The target is a bacterial DGC domain-containing protein, or possibly one domain of it, with this sequence: MKLGILPCQGACNVGNMTSKVALKYVDNEKINMVCALGLPLGIEKIIDMAKQNDKFIALNGCPMKCSSKALDKVGITGYEEIVLTSDFGIEKKQKLQ

The starting design is an 81-residue, four-helix minibinder: HNMVKIVKKIQYILMGKEMAEQGYDEDKAIKKLKEKDIDEDTIEDFKEMYELTKKAKKGSKKAKKKVKKKEKKYKKIMKNA

The site spans helices and strands of the target. Its hydrophobic residues include L3, V21, Y25, I31, I82, L84 and F88, with charged ones such as K20, K24, E80 and D87 alongside. The binder lays its first helix across this surface, while its second helix meets the region around target F88. All structures and outcomes here are computed rather than measured, so real binding may differ. Each mutant is built on the best binder so far, the incumbent, and compared with it.

M19F comes out behind in the prediction and is dropped. The first-helix methionine rests against target F88 and I90, and phenylalanine keeps both while also reaching target M17. The contacts don't explain the loss, though a flexible chain may fit here better than a rigid ring.

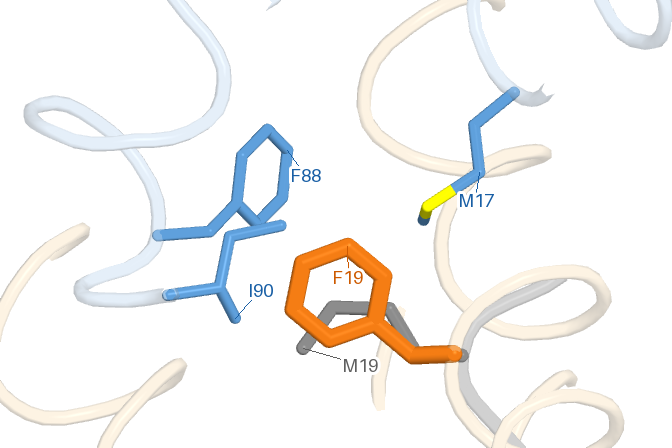
M19F, with the old side chain in gray, the new one in orange and target M17, F88 and I90 in blue. Each close-up shows one of several predicted models, with close polar atoms joined by dashes; the text follows the consensus of the predictions, so the two can differ.

L14D/L33I is level with the incumbent in the calculation and is not kept. Binder L14 only grazes target K24 and Y25, whereas aspartate forms a salt bridge with that lysine. In the second helix, I33 preserves the contact with target F88 and adds a backbone hydrogen bond to target D87. The new salt bridge may only just repay the cost of stripping water from its charges.

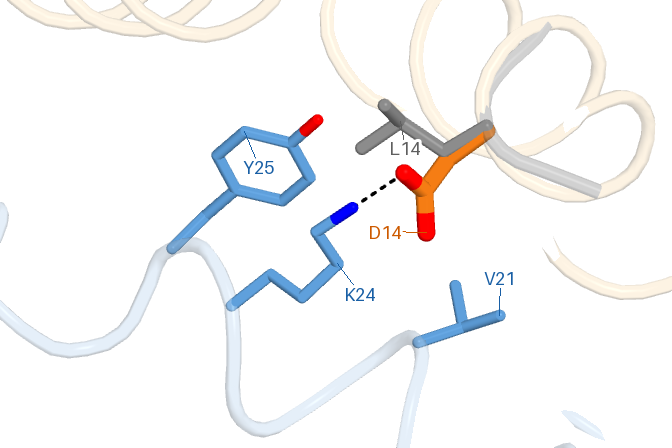
L14D beside target V21, K24 and Y25.

K32Q makes no real difference to the prediction, so the incumbent stays. Glutamine remains against target F88 and trades contact with target G89 for a hydrogen bond to the backbone of target S86. The positive charge looks dispensable.

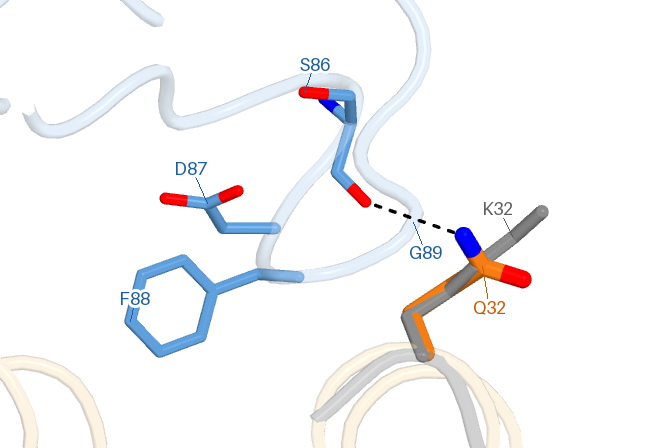
K32Q with target S86, D87, F88 and G89.

Q11T is predicted to bind more tightly and becomes the incumbent. Midway along the first helix, glutamine lies against target V21 and I82. Threonine gives up the valine, keeps the isoleucine and hydrogen-bonds to target Y25. A compact side chain with one methyl and one hydroxyl plausibly suits this mostly nonpolar spot better than a long amide.

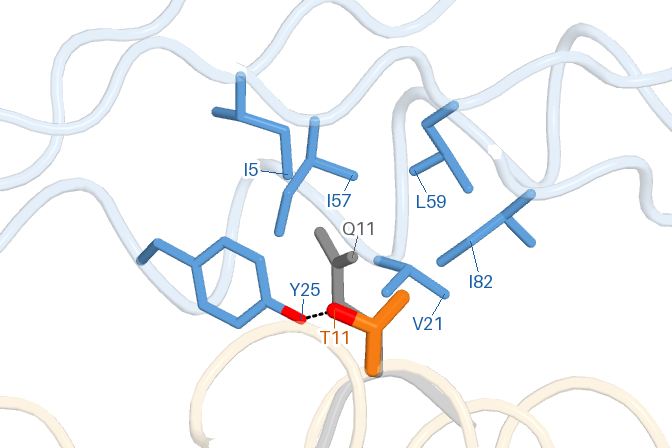
Q11T among target V21, Y25, I57, L59 and I82.

E18R/A29K/K79R is strongly disfavored by the calculation and is discarded. R18 keeps the glutamate's contacts with target K20 and V21 and adds target M17, but puts a positive charge beside a lysine. K29 replaces a small alanine against target F88, reaching target I90 and hydrogen-bonding to the nearby backbone. Binder position 79 stays peripheral. Repulsion at 18 and crowding at 29 are both plausible, but cannot be separated.

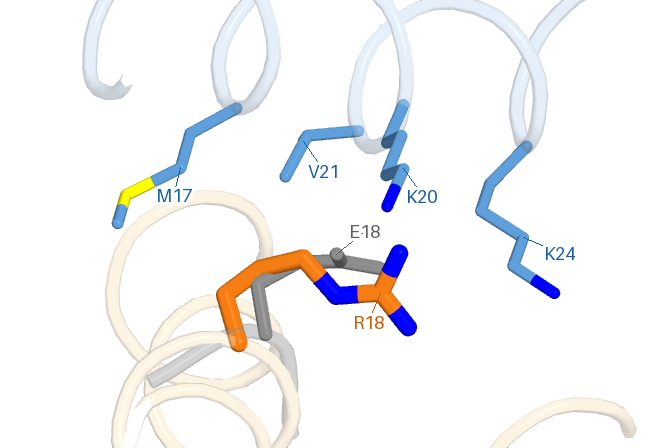
E18R near target M17, K20, V21 and K24.

V7I/A20V/A29V ties with the incumbent in the model and is left behind. I7 touches the same target residues as valine did (L3, Y25, I31 and I57), binder position 20 makes no lasting contact either way, and V29 still meets target F88. Slightly more hydrophobic bulk seems to be tolerated without reward.

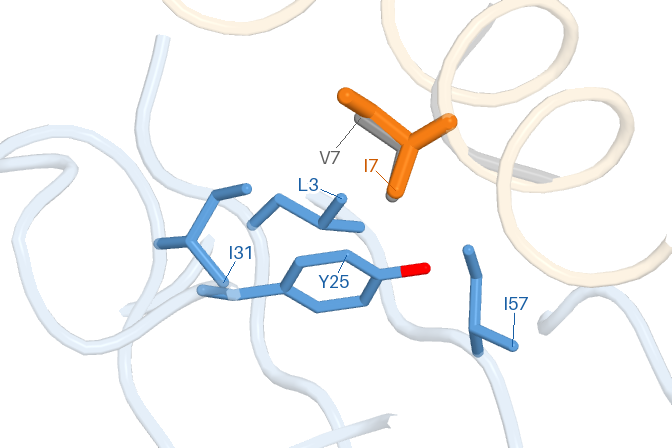
V7I against target L3, Y25, I31 and I57.

M3F/M15I comes out ahead in the prediction, and both mutations carry forward. Each keeps its partners: target M1, L3, K30 and I31 for F3, and target V21, L84 and F88 for I15. Elsewhere, binder E18 gains a salt bridge to target K20 and binder V7 a backbone hydrogen bond to target Y25, while binder Y12 lets go of target D87. Stiffer side chains may fill the same spaces at less entropic cost, though neither mutation can be credited alone.

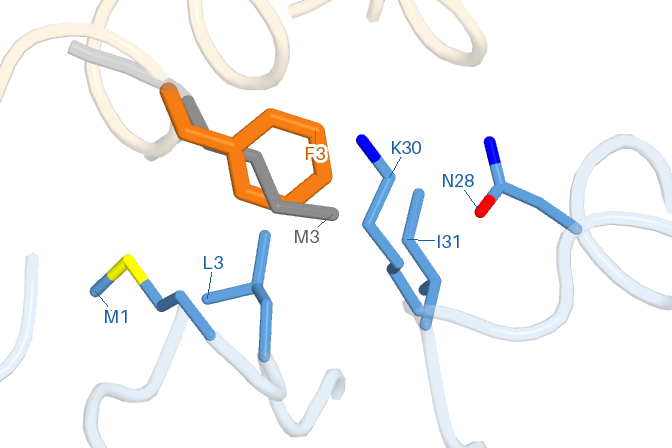
M3F with target M1, L3, N28, K30 and I31.

Y12I/K32N/K36E is about as likely to bind as the incumbent, by the model, and is not adopted. I12 retains target F88 but loses target I82. N32 moves from target F88 and G89 to target D87 and the backbone of S86. E36 turns a salt bridge with target D87 into a pairing of like charges. That bridge appears inessential, unless the other changes compensate.

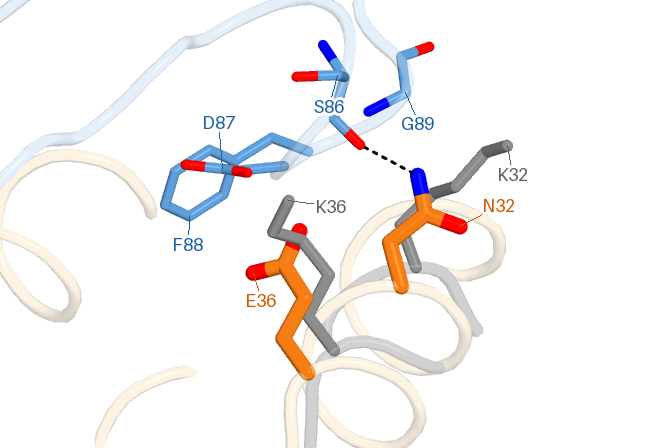
K32N and K36E alongside target S86, D87, F88 and G89.

A81H leaves the prediction essentially unchanged, and the incumbent stands. The binder's C-terminal residue only brushes target K30, whether it is alanine or histidine. Binder K79 loses a backbone hydrogen bond to that lysine at no evident cost.

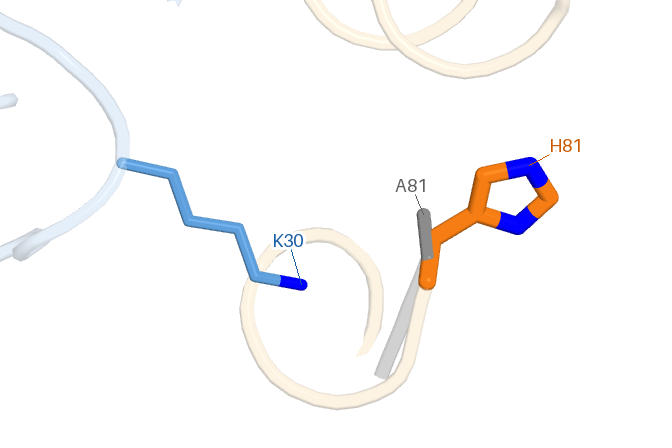
A81H near target K30.

I15K/K75T is predicted to bind far more weakly and is rejected. K15 stays against target L84 and F88 and exchanges target V21 for M17, while T75 loses the lysine's faint contacts with target K24 and D27. The salt bridge from binder E18 to target K20 also goes. Burying a charge among hydrophobic residues is the likeliest cause, although I15K is not tested alone.

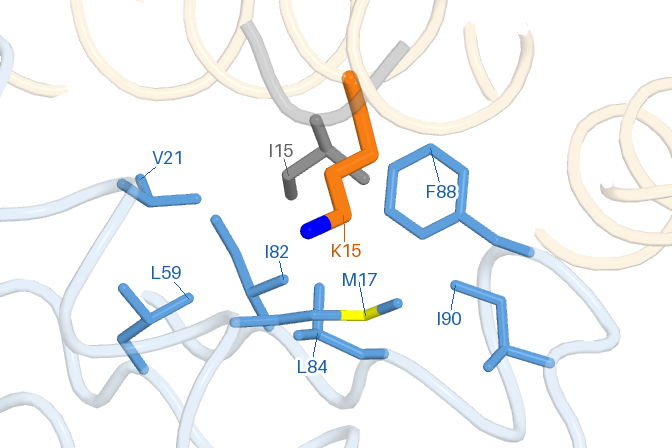
I15K amid target M17, V21, I82, L84 and F88.

A81L is disfavored by the calculation, so alanine stays. Where alanine scarcely meets target K30, leucine makes a backbone hydrogen bond to it, and binder K79 loses its own. Histidine causes the same loss without penalty, so the contacts leave this result unexplained.

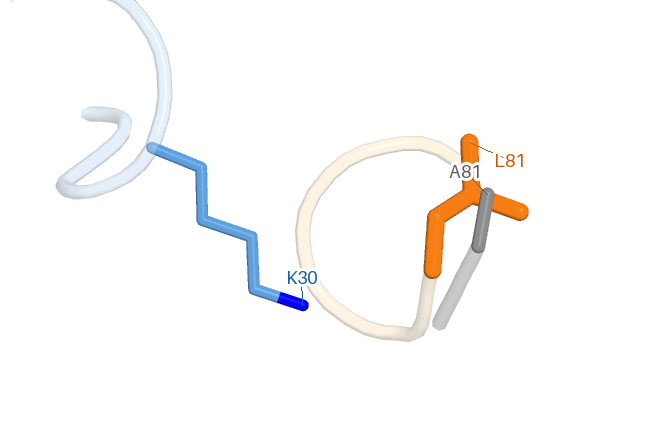
A81L next to target K30.

H1F/K28H/L33N falls far behind in the prediction and is set aside. F1 loses the contact with target M1, H28 largely withdraws from target G89, and N33 hardly reaches target F88. Binder K32 also slips off target F88 and G89. Since isoleucine is tolerated at 33, losing hydrophobic cover over that target ring is a reasonable suspect, but all three mutations could contribute.

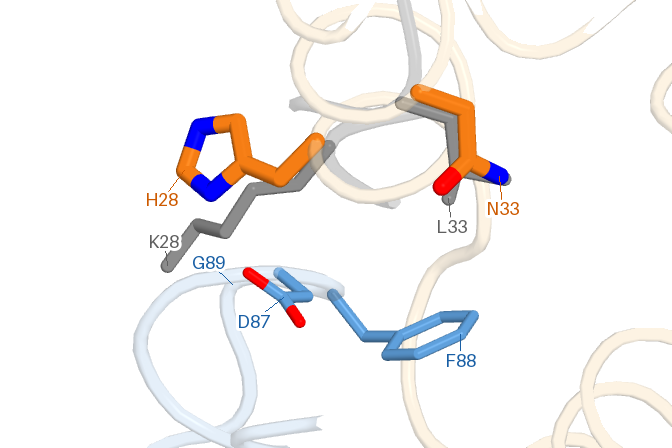
K28H and L33N by target D87, F88 and G89.

Y12F/L14N/I15T comes out even in the calculation, leaving the incumbent in place. F12 holds target I82 and F88 as tyrosine did. N14 keeps target K24 but loses target Y25, and T15 keeps target F88 but loses target V21 and L84. In this combination, position 15 accepts a small, uncharged polar residue, which suggests that lysine's problem is its charge or length.

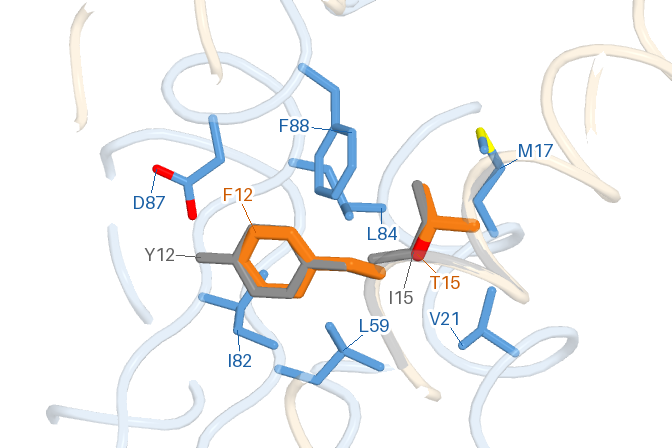
I15T and Y12F with target V21, I82, L84, D87 and F88.

K8L/L14Y/K17E is more likely to bind, by the model, and takes over as the incumbent. L8 gives up a salt bridge with target E80 while still lying against it and target I82. Y14 sets a ring against target K24 and Y25, where leucine sat. E17 replaces repulsion from target K24 with a salt bridge, and binder I15 gains target I82. The charge reversal is an appealing explanation, but its share is unknown.

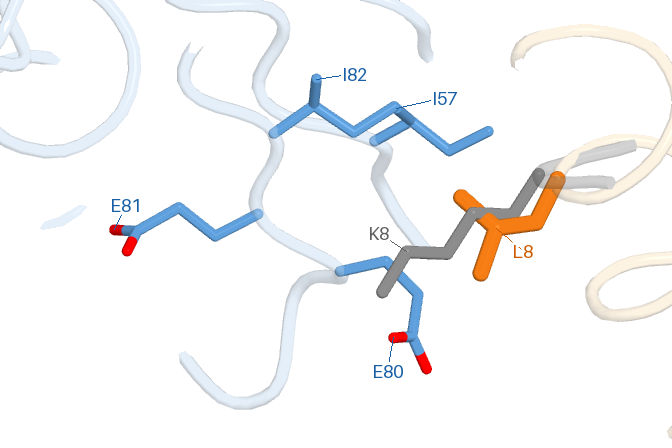
K8L beside target I57, E80, E81 and I82.

H1S is favored by the calculation and is kept. Both residues only skim target M1, so the contacts offer no reason. Serine often caps the start of a helix and might stabilize the binder itself.

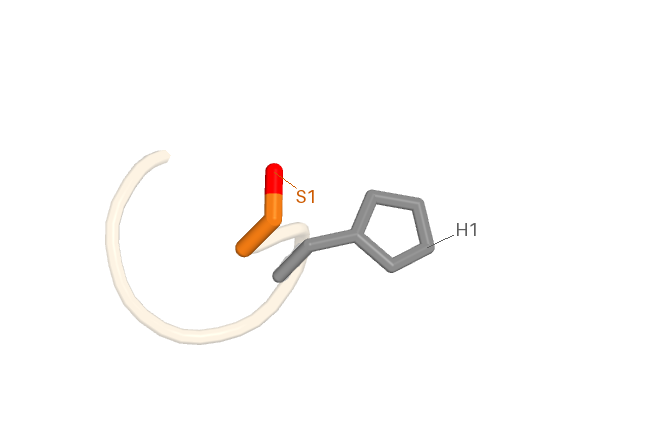
H1S, with no target residue close enough to be drawn.

Y24D is predicted to bind about as tightly as the incumbent and is not carried forward. This binder loop tyrosine hydrogen-bonds to target N13 and touches target M17 and I90, whereas aspartate retains only the isoleucine. Binder Q22 picks up target M17, perhaps offsetting the loss.

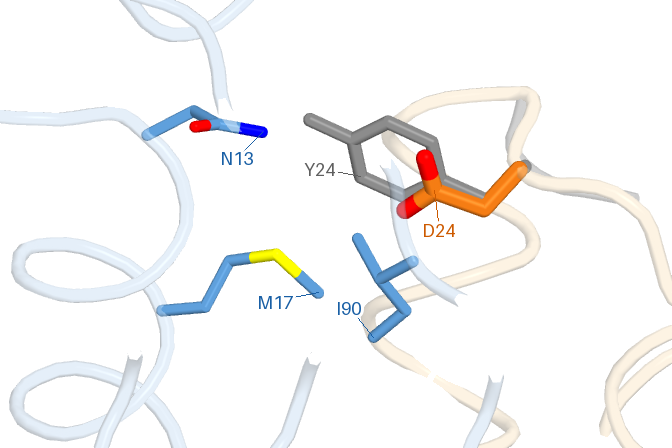
Y24D near target N13, M17 and I90.

The best design overall is H1S/M3F/K8L/Q11T/L14Y/M15I/K17E, which comes out far ahead of the start in the prediction and has a confidently modelled interface: SNFVKIVLKITYIYIGEEMAEQGYDEDKAIKKLKEKDIDEDTIEDFKEMYELTKKAKKGSKKAKKKVKKKEKKYKKIMKNA

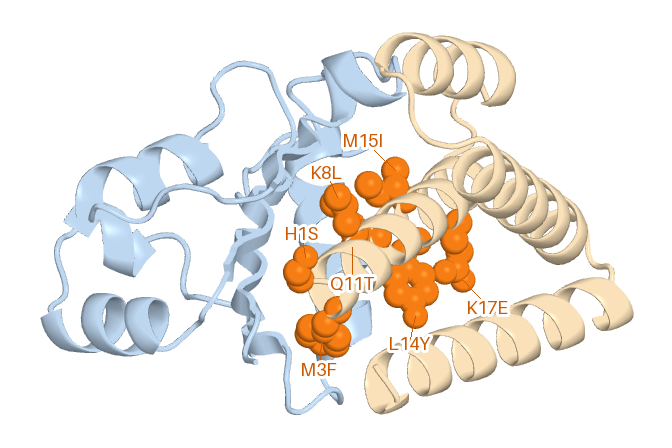
The final complex, with the target in pale blue, the binder in pale orange and the side chains that differ from the start as orange spheres.

For this target, the predictions favor a first helix with a largely hydrophobic face. Binder F3 and V7 cover target L3 and I31, while binder L8, Y12, I15 and M19 run along target I82, L84, F88 and I90. Threonine is preferred to glutamine at 11, where it hydrogen-bonds to target Y25, and serine to histidine at the N-terminus. Along the edge, the favored design sets Y14 against target K24 and Y25 and pairs glutamates 17 and 18 with target K24 and K20, though the evidence for these comes from combined mutations.

From the second helix, the model appears to want nonpolar cover for target F88, with a small residue at 29 and leucine or isoleucine at 33. Binder positions 24, 32 and 36 are more forgiving. The calculation disfavors phenylalanine at 19 and leucine at 81 individually. Judging from the combined mutants, it also argues against positive charge at 15, 18 or 29 and against asparagine at 33.